User: I'm looking at an awkward site on a putative ATP-dependent zinc protease domain-containing protein from Cytophagales. Its middle is a strand rich in phenylalanine and threonine, with a tryptophan and a histidine nearby, while lysine, arginine, glutamate and aspartate sit around the rim. A binder has to cover greasy rings, pair with exposed strand backbone and avoid clashing charges, all at once. I have the target and a 75-residue minibinder to start from.

Target sequence: MSQHQIIGAAEIVDFPEFNWLKVKARIDTGARTSAMHCTKINLQKAEKGEFLHFWLQPDDSGQARFFTTSDFEEKEVKSSFGTTERRFTIKALIVIGQKRIRGKFTLTNREKMSYPILIGRNFLRNRFLVDVSRNNVKMTQ

Starting binder sequence: MKRSITEIFPRANMKELVEKAKRLNEEFIPYKIFVVVSKNENGKLEIVVYPDEDESDEFMEEIKKFLKELKEEEQ

Here is the predicted structure of the unmutated complex.
Amino acid sequence: MSQHQIIGAAEIVDFPEFNWLKVKARIDTGARTSAMHCTKINLQKAEKGEFLHFWLQPDDSGQARFFTTSDFEEKEVKSSFGTTERRFTIKALIVIGQKRIRGKFTLTNREKMSYPILIGRNFLRNRFLVDVSRNNVKMTQ
Amino acid sequence: MKRSITEIFPRANMKELVEKAKRLNEEFIPYKIFVVVSKNENGKLEIVVYPDEDESDEFMEEIKKFLKELKEEEQ
């Protein structure tokens, strides 16, 4: 019990590799995997291989961030409507509270999002206890 | 923390820099790199490249050289 850090139903997180700081995240114990909400997700095919482009949603300052990488996973999955869609996953370092964790984020595109990051069990397991009555839990330090 | 290489592009706009980042990523396939385009804390556009943790110093220098070439294309 005492070895797990307590976090709330929502937290402020950092992505140092992206220089994307103070990002709002929803903590979702019902989700197996985590998601990064972004736009204009596009797979470009080139002679030497494939690489992925996407934009993060602007932060409160309106700053846009563009990303491109050849280090991604791709899967075709059926949607809840029975159609097939492509799903892309990247690895990223996230700072949640005092923990630095590298793990997978599925890229999703939605019209409206209050929280660009959804943290699922792949980051929570064996690391956190979630207090659903709190948000932005301060560390005791 | 992963090593990274940063280059600031004071004369480029976002559209131009996005295209440069795509060219950089394409140039270094099959090496797995992650490239970020954003404004830095001074409001200037930059490209940041994160190579795989195990890449050599020589590879890092190749990326630095390519970034400088991209910067020299600015007016």

How does the starting binder meet that problem?

Model: With a helix and a strand side by side. On the binder's first helix, Met14 and Val18 rest against target Trp55, Val18 also reaches target Phe66, and Lys22 lies along target His53 and Phe66. Asn25 and Glu26 continue toward target Phe51. The binder's second strand pairs its backbone with the target strand: Val35 with Thr68, Val37 with Phe66. Between them, binder Phe34 sits among target Phe18, Phe54, Phe67, Thr69 and Ile90. Everything here, structures and outcomes alike, is computed by a structural model: plausible, but not confirmed by any measurement.

User: Start with the helix. What does the mutation V18R do?

Model: It is predicted to be severely damaging, so the starting design remains the running best. Val18 is a small greasy side chain touching target Trp55 and Phe66. With Arg18 in its place, the model finds no dependable way to seat the binder. A likely reason is that a long, charged side chain is a poor substitute for a compact hydrophobic one between two aromatic rings.

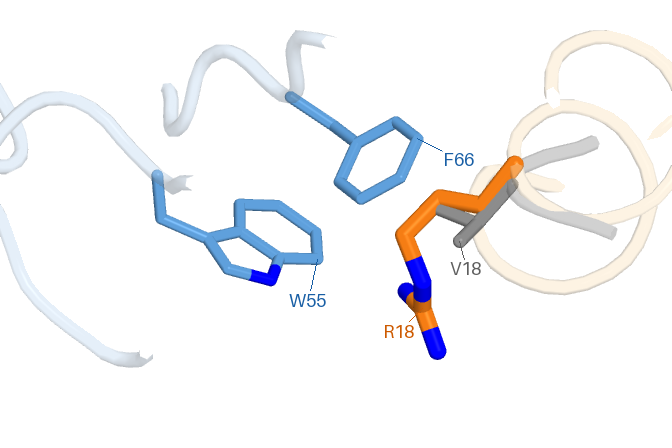
Close-up of V18R, with the old side chain in gray, the new one in orange and target Trp55 and Phe66 in blue. The close-ups each come from a single predicted structure, whose polar contacts are dashed; a bond that most other predictions lack is treated as absent in the text.

User: Now the strands. Suppose V37N/Y50G are made together on the starting design?

Model: Predicted affinity drops sharply, and the starting design is kept. Val37 touches target Phe66 with its side chain while its backbone pairs with the same residue. Tyr50, on the binder's third strand, lies on target Glu17 and its side chain hydrogen-bonds to that residue's backbone. The altered binder has no reliable predicted placement. Losing a greasy side chain at 37 and the whole ring at 50 could each contribute, but this round cannot separate them.

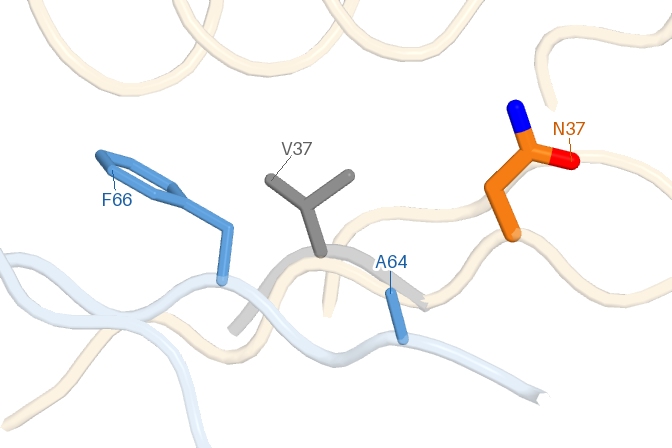
V37N, with the variant laid onto the earlier design's pose, near target Ala64 and Phe66.

User: What about K2N/A21I, again on the starting design?

Model: This is another large predicted loss, and the running best doesn't change. Lys2 sits near target Arg102, a like-charge pairing that asparagine would relieve. Ala21 is on the helix, against target Phe66. No trustworthy pose emerges for the pair. The extra bulk of isoleucine beside Phe66 may be the trouble, though the two mutations were not tested apart.

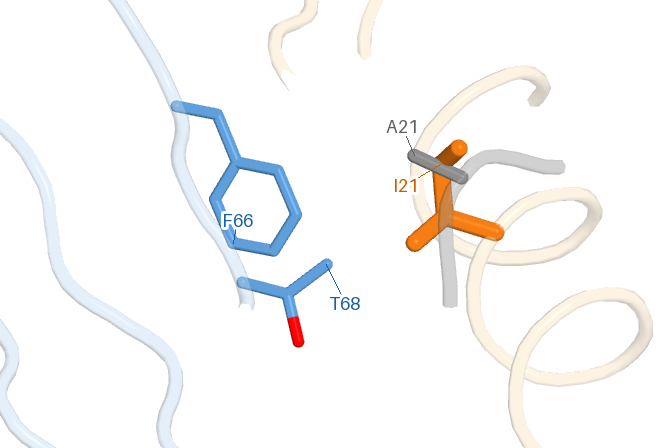
Close-up of A21I beside target Phe66 and Thr68.

User: And K2D/F34W/V37H? That puts an acid near Arg102 and a bigger ring at 34.

Model: The combination is predicted to be strongly damaging, so the starting design still stands. Asp2 would offer target Arg102 an opposite charge, Trp34 would enlarge the ring facing target Phe18, Phe67 and Ile90, and His37 would replace the valine on target Phe66. The model cannot place this binder convincingly. Swapping valine for the more polar histidine is one plausible cause, but three changes at once leave the blame open.

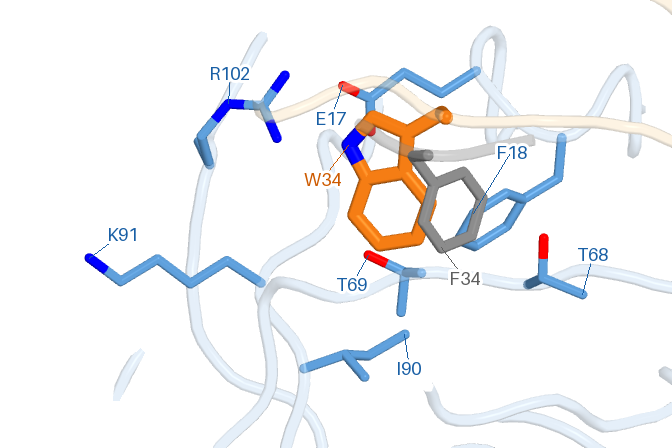
Close-up of F34W, with target Glu17, Phe18, Thr68, Thr69, Ile90, Lys91 and Arg102 drawn.

User: Let's try a single change, then: K32I in the loop before the second strand.

Model: It is predicted to be tolerated, with essentially no change, so the starting design is carried forward. Lys32 lies against target Asp71. Ile32 gives up that contact, while its backbone hydrogen-bonds to target Ser70. A few contacts made by Asn25, Glu26 and Phe34 also fall away. The lysine's charge seems to matter little here, perhaps because this is the polar rim rather than the greasy center.

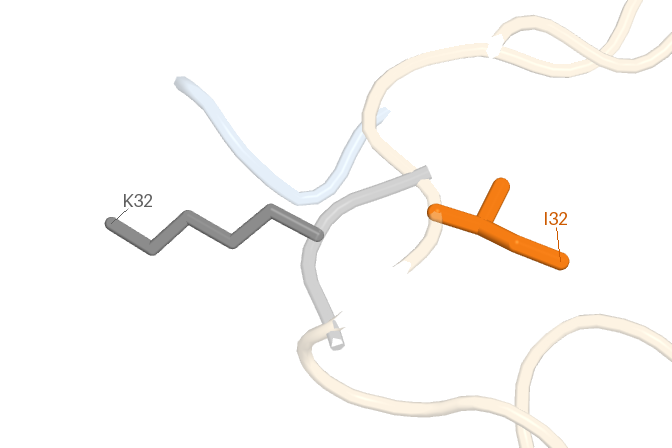
Close-up of K32I, with the old binder laid onto the new pose and no target residue close enough to be drawn.

User: F34W appeared earlier in a group. What happens when it is made alone?

Model: Predicted affinity increases greatly, and the F34W design becomes the running best. Trp34 keeps every neighbor Phe34 had, namely target Phe18, Phe54, Phe67, Thr69 and Ile90, and adds Asp71. Elsewhere, binder Lys22 now reaches target Phe51, and binder Glu27 forms a salt bridge with target Lys48. The larger aromatic surface probably helps. The result also suggests that F34W was not what sank the earlier group.

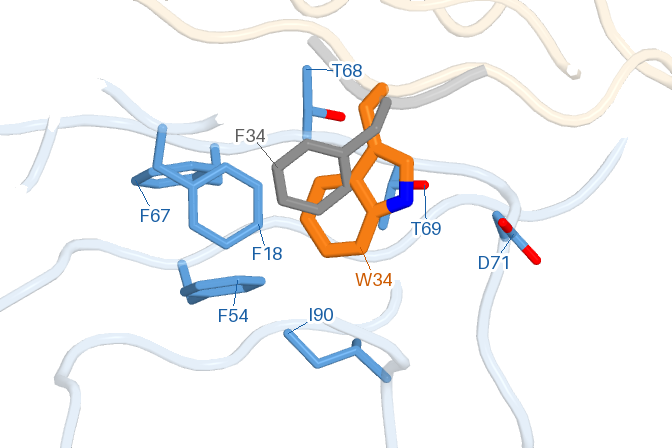
Close-up of F34W among target Phe18, Phe54, Phe67, Thr68, Thr69, Asp71 and Ile90.

User: On that design, how do V18S/K22Q/K32F fare?

Model: Badly: a large predicted loss, with the F34W design retained. Before the change, Val18 covers target Trp55 and Phe66, Lys22 runs along target Phe51, His53 and Phe66, and Lys32 touches target Asp71. Afterward the binding pose is no longer dependable. Serine at 18 is smaller and more polar than valine, which may leave the rings poorly covered, but the separate contributions are unknown.

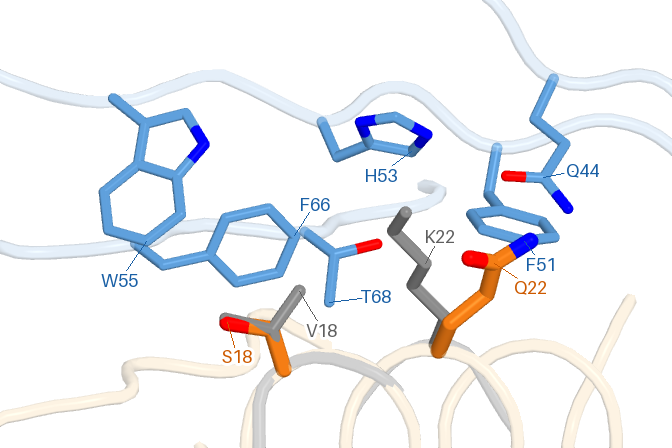
K22Q and V18S, with the variant laid onto the earlier design's pose, near target Gln44, Phe51, His53, Trp55, Phe66 and Thr68.

User: Then isolate one of those. Is K22Q acceptable by itself?

Model: No, it alone is predicted to be severely damaging, and Lys22 stays. Gln22 still touches target His53 and gains a hydrogen bond to it, but loses target Phe51 and Phe66. The Glu27 salt bridge with target Lys48 disappears as well, along with single contacts from Asn25 and Ile29. A plausible reading is that lysine's longer chain covers the phenylalanines in a way the shorter glutamine cannot.

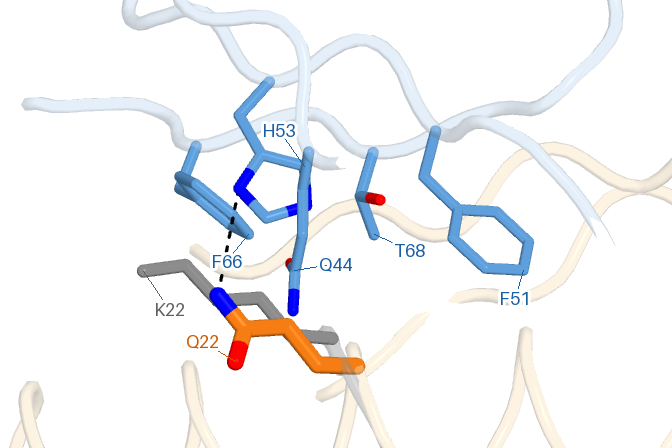
Close-up of K22Q, with target Gln44, Phe51, His53, Phe66 and Thr68 drawn.

User: Next, M14A/E26R, shortening one helix residue and reversing the charge of another.

Model: Predicted affinity falls a long way, and the running best is unchanged. Met14 covers target Trp55, whereas Ala14 makes no lasting contact with the target. Arg26 keeps Glu26's place against target Ala46 and Phe51. The visible loss is therefore at 14, where alanine is probably too short to cover the tryptophan, although the pair leaves some doubt.

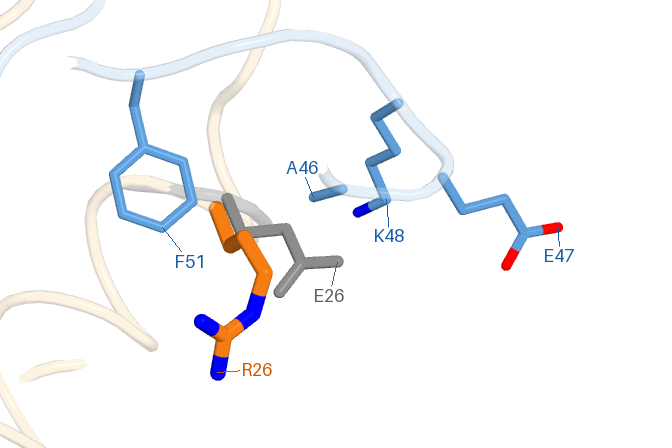
Close-up of E26R near target Ala46, Glu47, Lys48 and Phe51.

User: What about M1V/I29W/K32R?

Model: This is a plain predicted loss, so the F34W design remains in place. Val1 loses Met1's contact with target Pro16. Trp29 holds on to target Lys48 and Gly49, adds Phe51, and its side chain hydrogen-bonds to the backbone of Lys48. Arg32 forms a salt bridge with target Asp71. Against those gains, Glu27 loses its salt bridge with target Lys48 and Lys22 loses target Phe51. The contacts pull both ways and don't settle the cause.

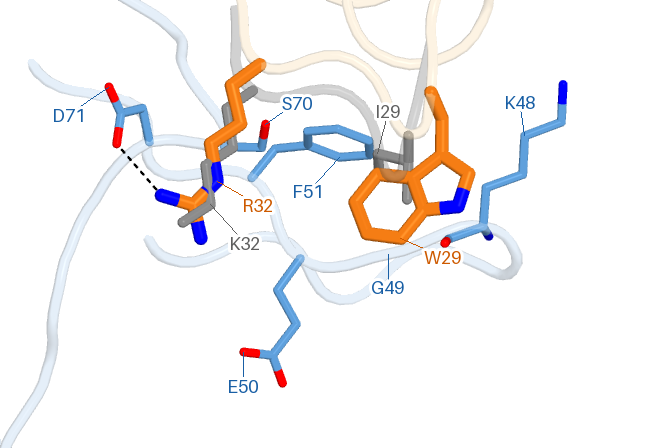
Close-up of I29W and K32R near target Lys48, Gly49, Glu50, Phe51, Ser70 and Asp71.

User: And M14S/E26M/I29L?

Model: The trio is predicted to be heavily damaging, and nothing is carried forward. Ser14 has no stable contact where Met14 covered target Trp55. Met26 keeps target Phe51 but gives up Ala46, while Leu29 holds target Lys48 and Gly49 and gains Phe51. The Glu27 salt bridge with target Lys48 is gone too. Small, polar serine is a poor cover for tryptophan, so position 14 is a reasonable suspect, not a proven one.

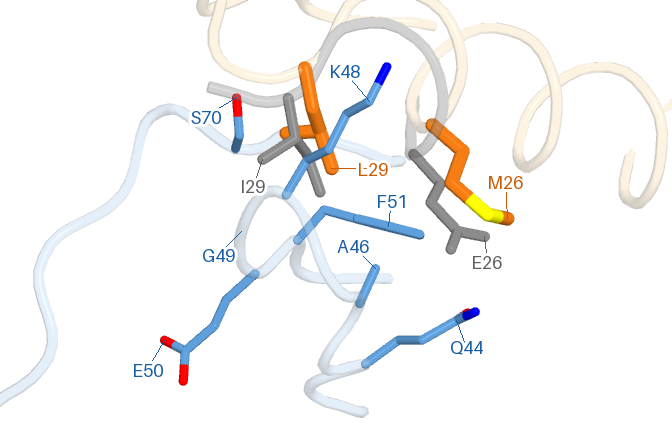
Close-up of I29L and E26M, with target Gln44, Ala46, Lys48, Gly49, Glu50, Phe51 and Ser70 drawn.

User: Try E27Q/Y31R/Y50F on the running best.

Model: Taken together they are predicted to be neutral, so the F34W design stays. Gln27 gives up the salt bridge with target Lys48. Arg31, like Tyr31, only grazes target Ser70. Phe50 loses the side-chain hydrogen bond to the backbone of target Glu17, but still covers Glu17 and now touches Phe18. That greasy contact may offset the lost hydrogen bond.

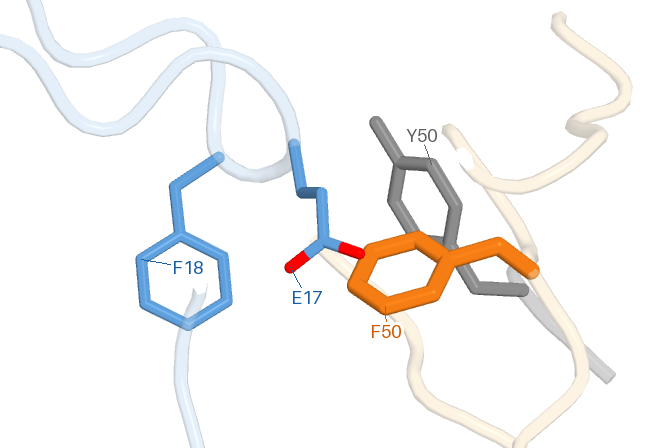
Close-up of Y50F beside target Glu17 and Phe18.

User: Now N25T/W34M, which takes the tryptophan back out.

Model: Predicted affinity increases clearly, and this design becomes the running best. Thr25 keeps Asn25's contacts with target Phe51, Thr68 and Thr69 and its side-chain hydrogen bond to Thr68, but not the one to Thr69's backbone. Met34 touches target Glu17 and Phe67, far less than Trp34 covered. Elsewhere, Glu26's side chain hydrogen-bonds to the backbone of target Lys48, and Ile33's backbone to target Ser70. The contacts at 34 alone would not foretell a gain, and the pair cannot be divided.

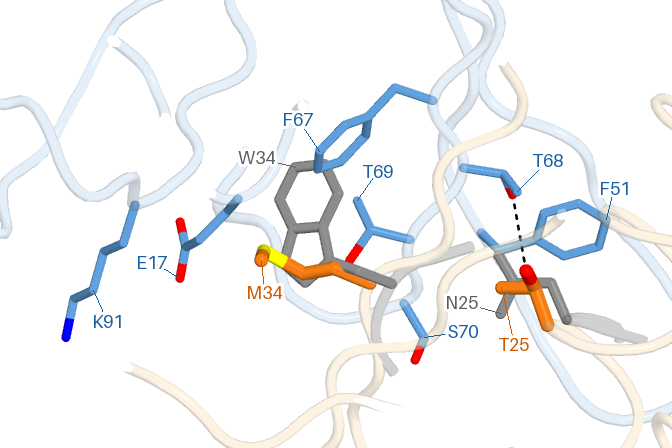
Close-up of W34M and N25T near target Glu17, Phe51, Phe67, Thr68, Thr69, Ser70 and Lys91.

User: From there, E26Y/I29Y/Y50L?

Model: The set is predicted to be advantageous, a plain gain, and it becomes the running best. Tyr26 covers target Ala46, Lys48 and Phe51 as Glu26 did, trading side-chain hydrogen bonds for one from its own backbone to Lys48. Tyr29 keeps target Lys48 and Gly49 and adds Phe51 and Ser70. Leu50 gives up Tyr50's hydrogen bond to Glu17 and reaches Phe18 instead. Binder Glu53 also forms a salt bridge with target Arg102. Broader nonpolar and aromatic cover is a likely benefit, shared among the three.

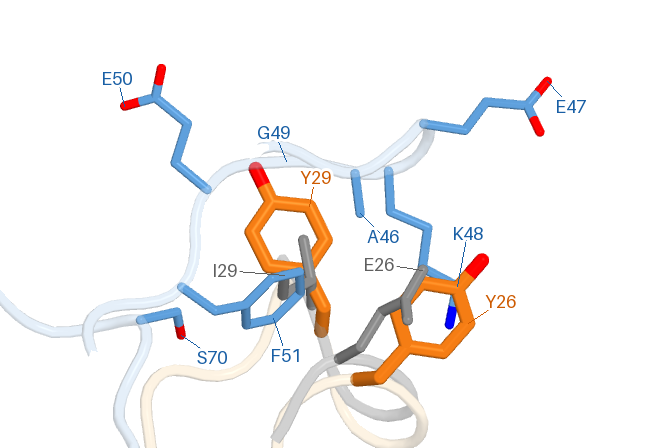
Close-up of E26Y and I29Y near target Ala46, Glu47, Lys48, Gly49, Glu50, Phe51 and Ser70.

User: Does that design depend on its new tyrosine and salt bridge? Take Y26K/E53H.

Model: Apparently not much: the pair is predicted to be tolerated, with no real change, and the previous design is kept. Lys26 retains the backbone hydrogen bond to target Lys48 and the contact with Phe51, but drops Ala46 and the side-chain contact with Lys48. His53 loses the salt bridge with target Arg102. Tyr29's side chain gains a hydrogen bond to Lys48's backbone, which may compensate in part.

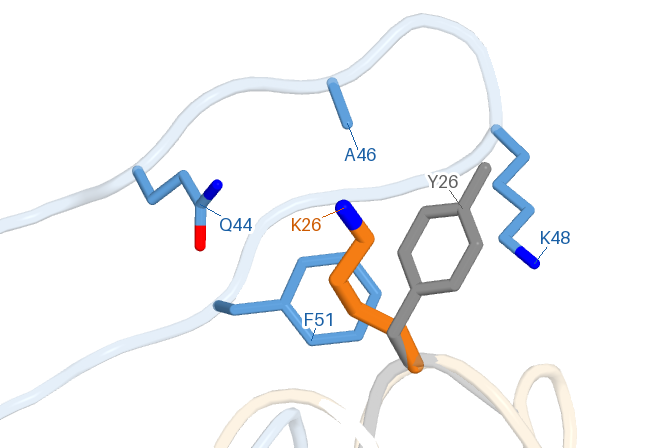
Close-up of Y26K near target Gln44, Ala46, Lys48 and Phe51.

User: What about the second strand, with I33T/S38N/K39R?

Model: Predicted affinity holds about level, so these aren't carried forward. Thr33 and Arg39 preserve the backbone hydrogen bonds to target Thr69 and Gln63. Asn38 replaces Ser38's contact with target Arg65 by side-chain hydrogen bonds to Arg65 and the backbone of Phe18. Met34 loses target Phe18, and Glu53 loses its salt bridge with Arg102. Keeping the strand's backbone pairing may be why these side chains can vary.

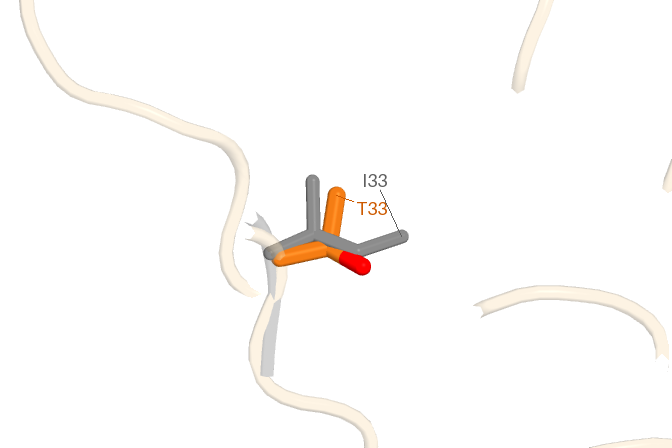
Close-up of I33T, with no target residue close enough to be drawn.

User: And A21R/K22A/K32Y?

Model: A large predicted loss again, with the running best untouched. Ala21 sits lightly near target Phe66 and Thr68, Lys22 covers target His53 and Phe66, and Lys32 touches target Asp71. With all three replaced, no convincing pose remains. Arginine at 21 is bulky and charged, and alanine at 22 is too short to replace lysine's reach. Either could be responsible.

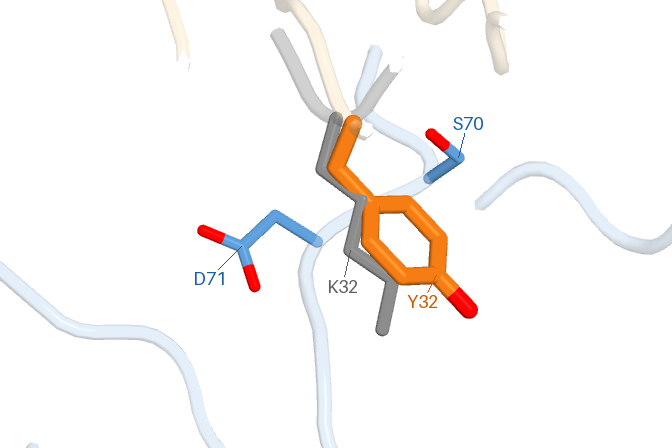
K32Y, with the variant laid onto the earlier design's pose, near target Ser70 and Asp71.

User: Finally for position 26, how does Y26R do alone?

Model: It is predicted to be neutral, and Tyr26 remains in the running best. Arg26 keeps its backbone hydrogen bond to target Lys48 and still touches Phe51, while losing Ala46 and the side-chain contact with Lys48. Tyr29's side chain again hydrogen-bonds to Lys48's backbone. The long arginine chain probably covers enough of Phe51 to stand in for the ring.

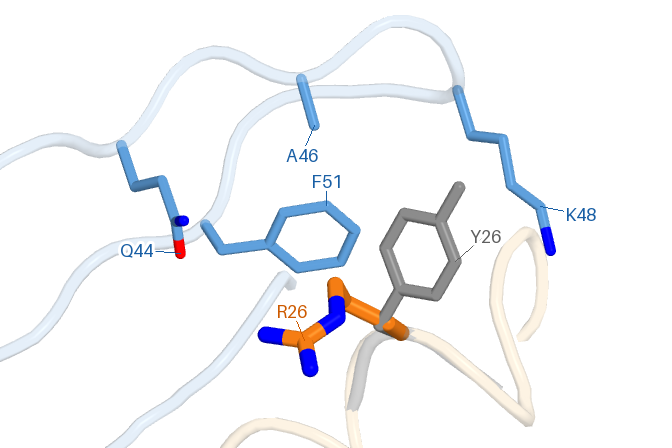
Close-up of Y26R near target Gln44, Ala46, Lys48 and Phe51.

User: Which design comes out on top, and how does it differ from the start?

Model: The best is the one that gained E26Y/I29Y/Y50L. Relative to the start it carries N25T, E26Y, I29Y, F34M and Y50L, and its predicted gain over that start is large.

Final binder sequence: MKRSITEIFPRANMKELVEKAKRLTYEFYPYKIMVVVSKNENGKLEIVVLPDEDESDEFMEEIKKFLKELKEEEQ

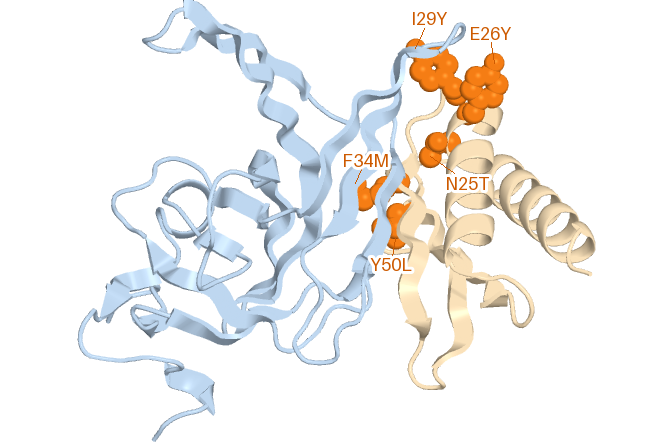
The whole final complex, with the target in pale blue, the binder in pale orange and the side chains that differ from the start as orange spheres.

User: So what does this target want from a binder?

Model: The predictions favor a helix that covers the target's rings without crowding them. Position 18 needs a compact hydrophobic residue such as valine against Trp55 and Phe66; arginine alone is predicted to be ruinous. Position 22 wants lysine, whose chain lies along Phe66 and His53; glutamine alone costs heavily despite its hydrogen bond to His53. Met14 looks valuable over Trp55, and small Ala21 looks right near Phe66, but their replacements were only tried in company, so those lessons are softer.

On the second strand, keep the backbone pairing with Phe66 and Thr68. Valine at 37 is the safer choice, since asparagine and histidine appear only in groups that fail. Position 34 favors a large nonpolar side chain facing Phe67: tryptophan clearly beats phenylalanine when tested alone, and methionine does well alongside N25T. Thr25 can keep the side-chain hydrogen bond to Thr68.

Around the edges there is more freedom. Position 26 accepts tyrosine, arginine or, with E53H, lysine, provided that Phe51 stays covered. Tyr29 and Leu50 belong to a successful set, with Leu50 covering Glu17 and Phe18, but neither is proven individually. Position 32 tolerates isoleucine, so contact with Asp71 seems optional, and the Glu53 salt bridge with Arg102 looks dispensable too. The predictions favor spending effort first on the greasy center, and avoiding charge at 18 or a shortened side chain at 22, before polishing the charged rim.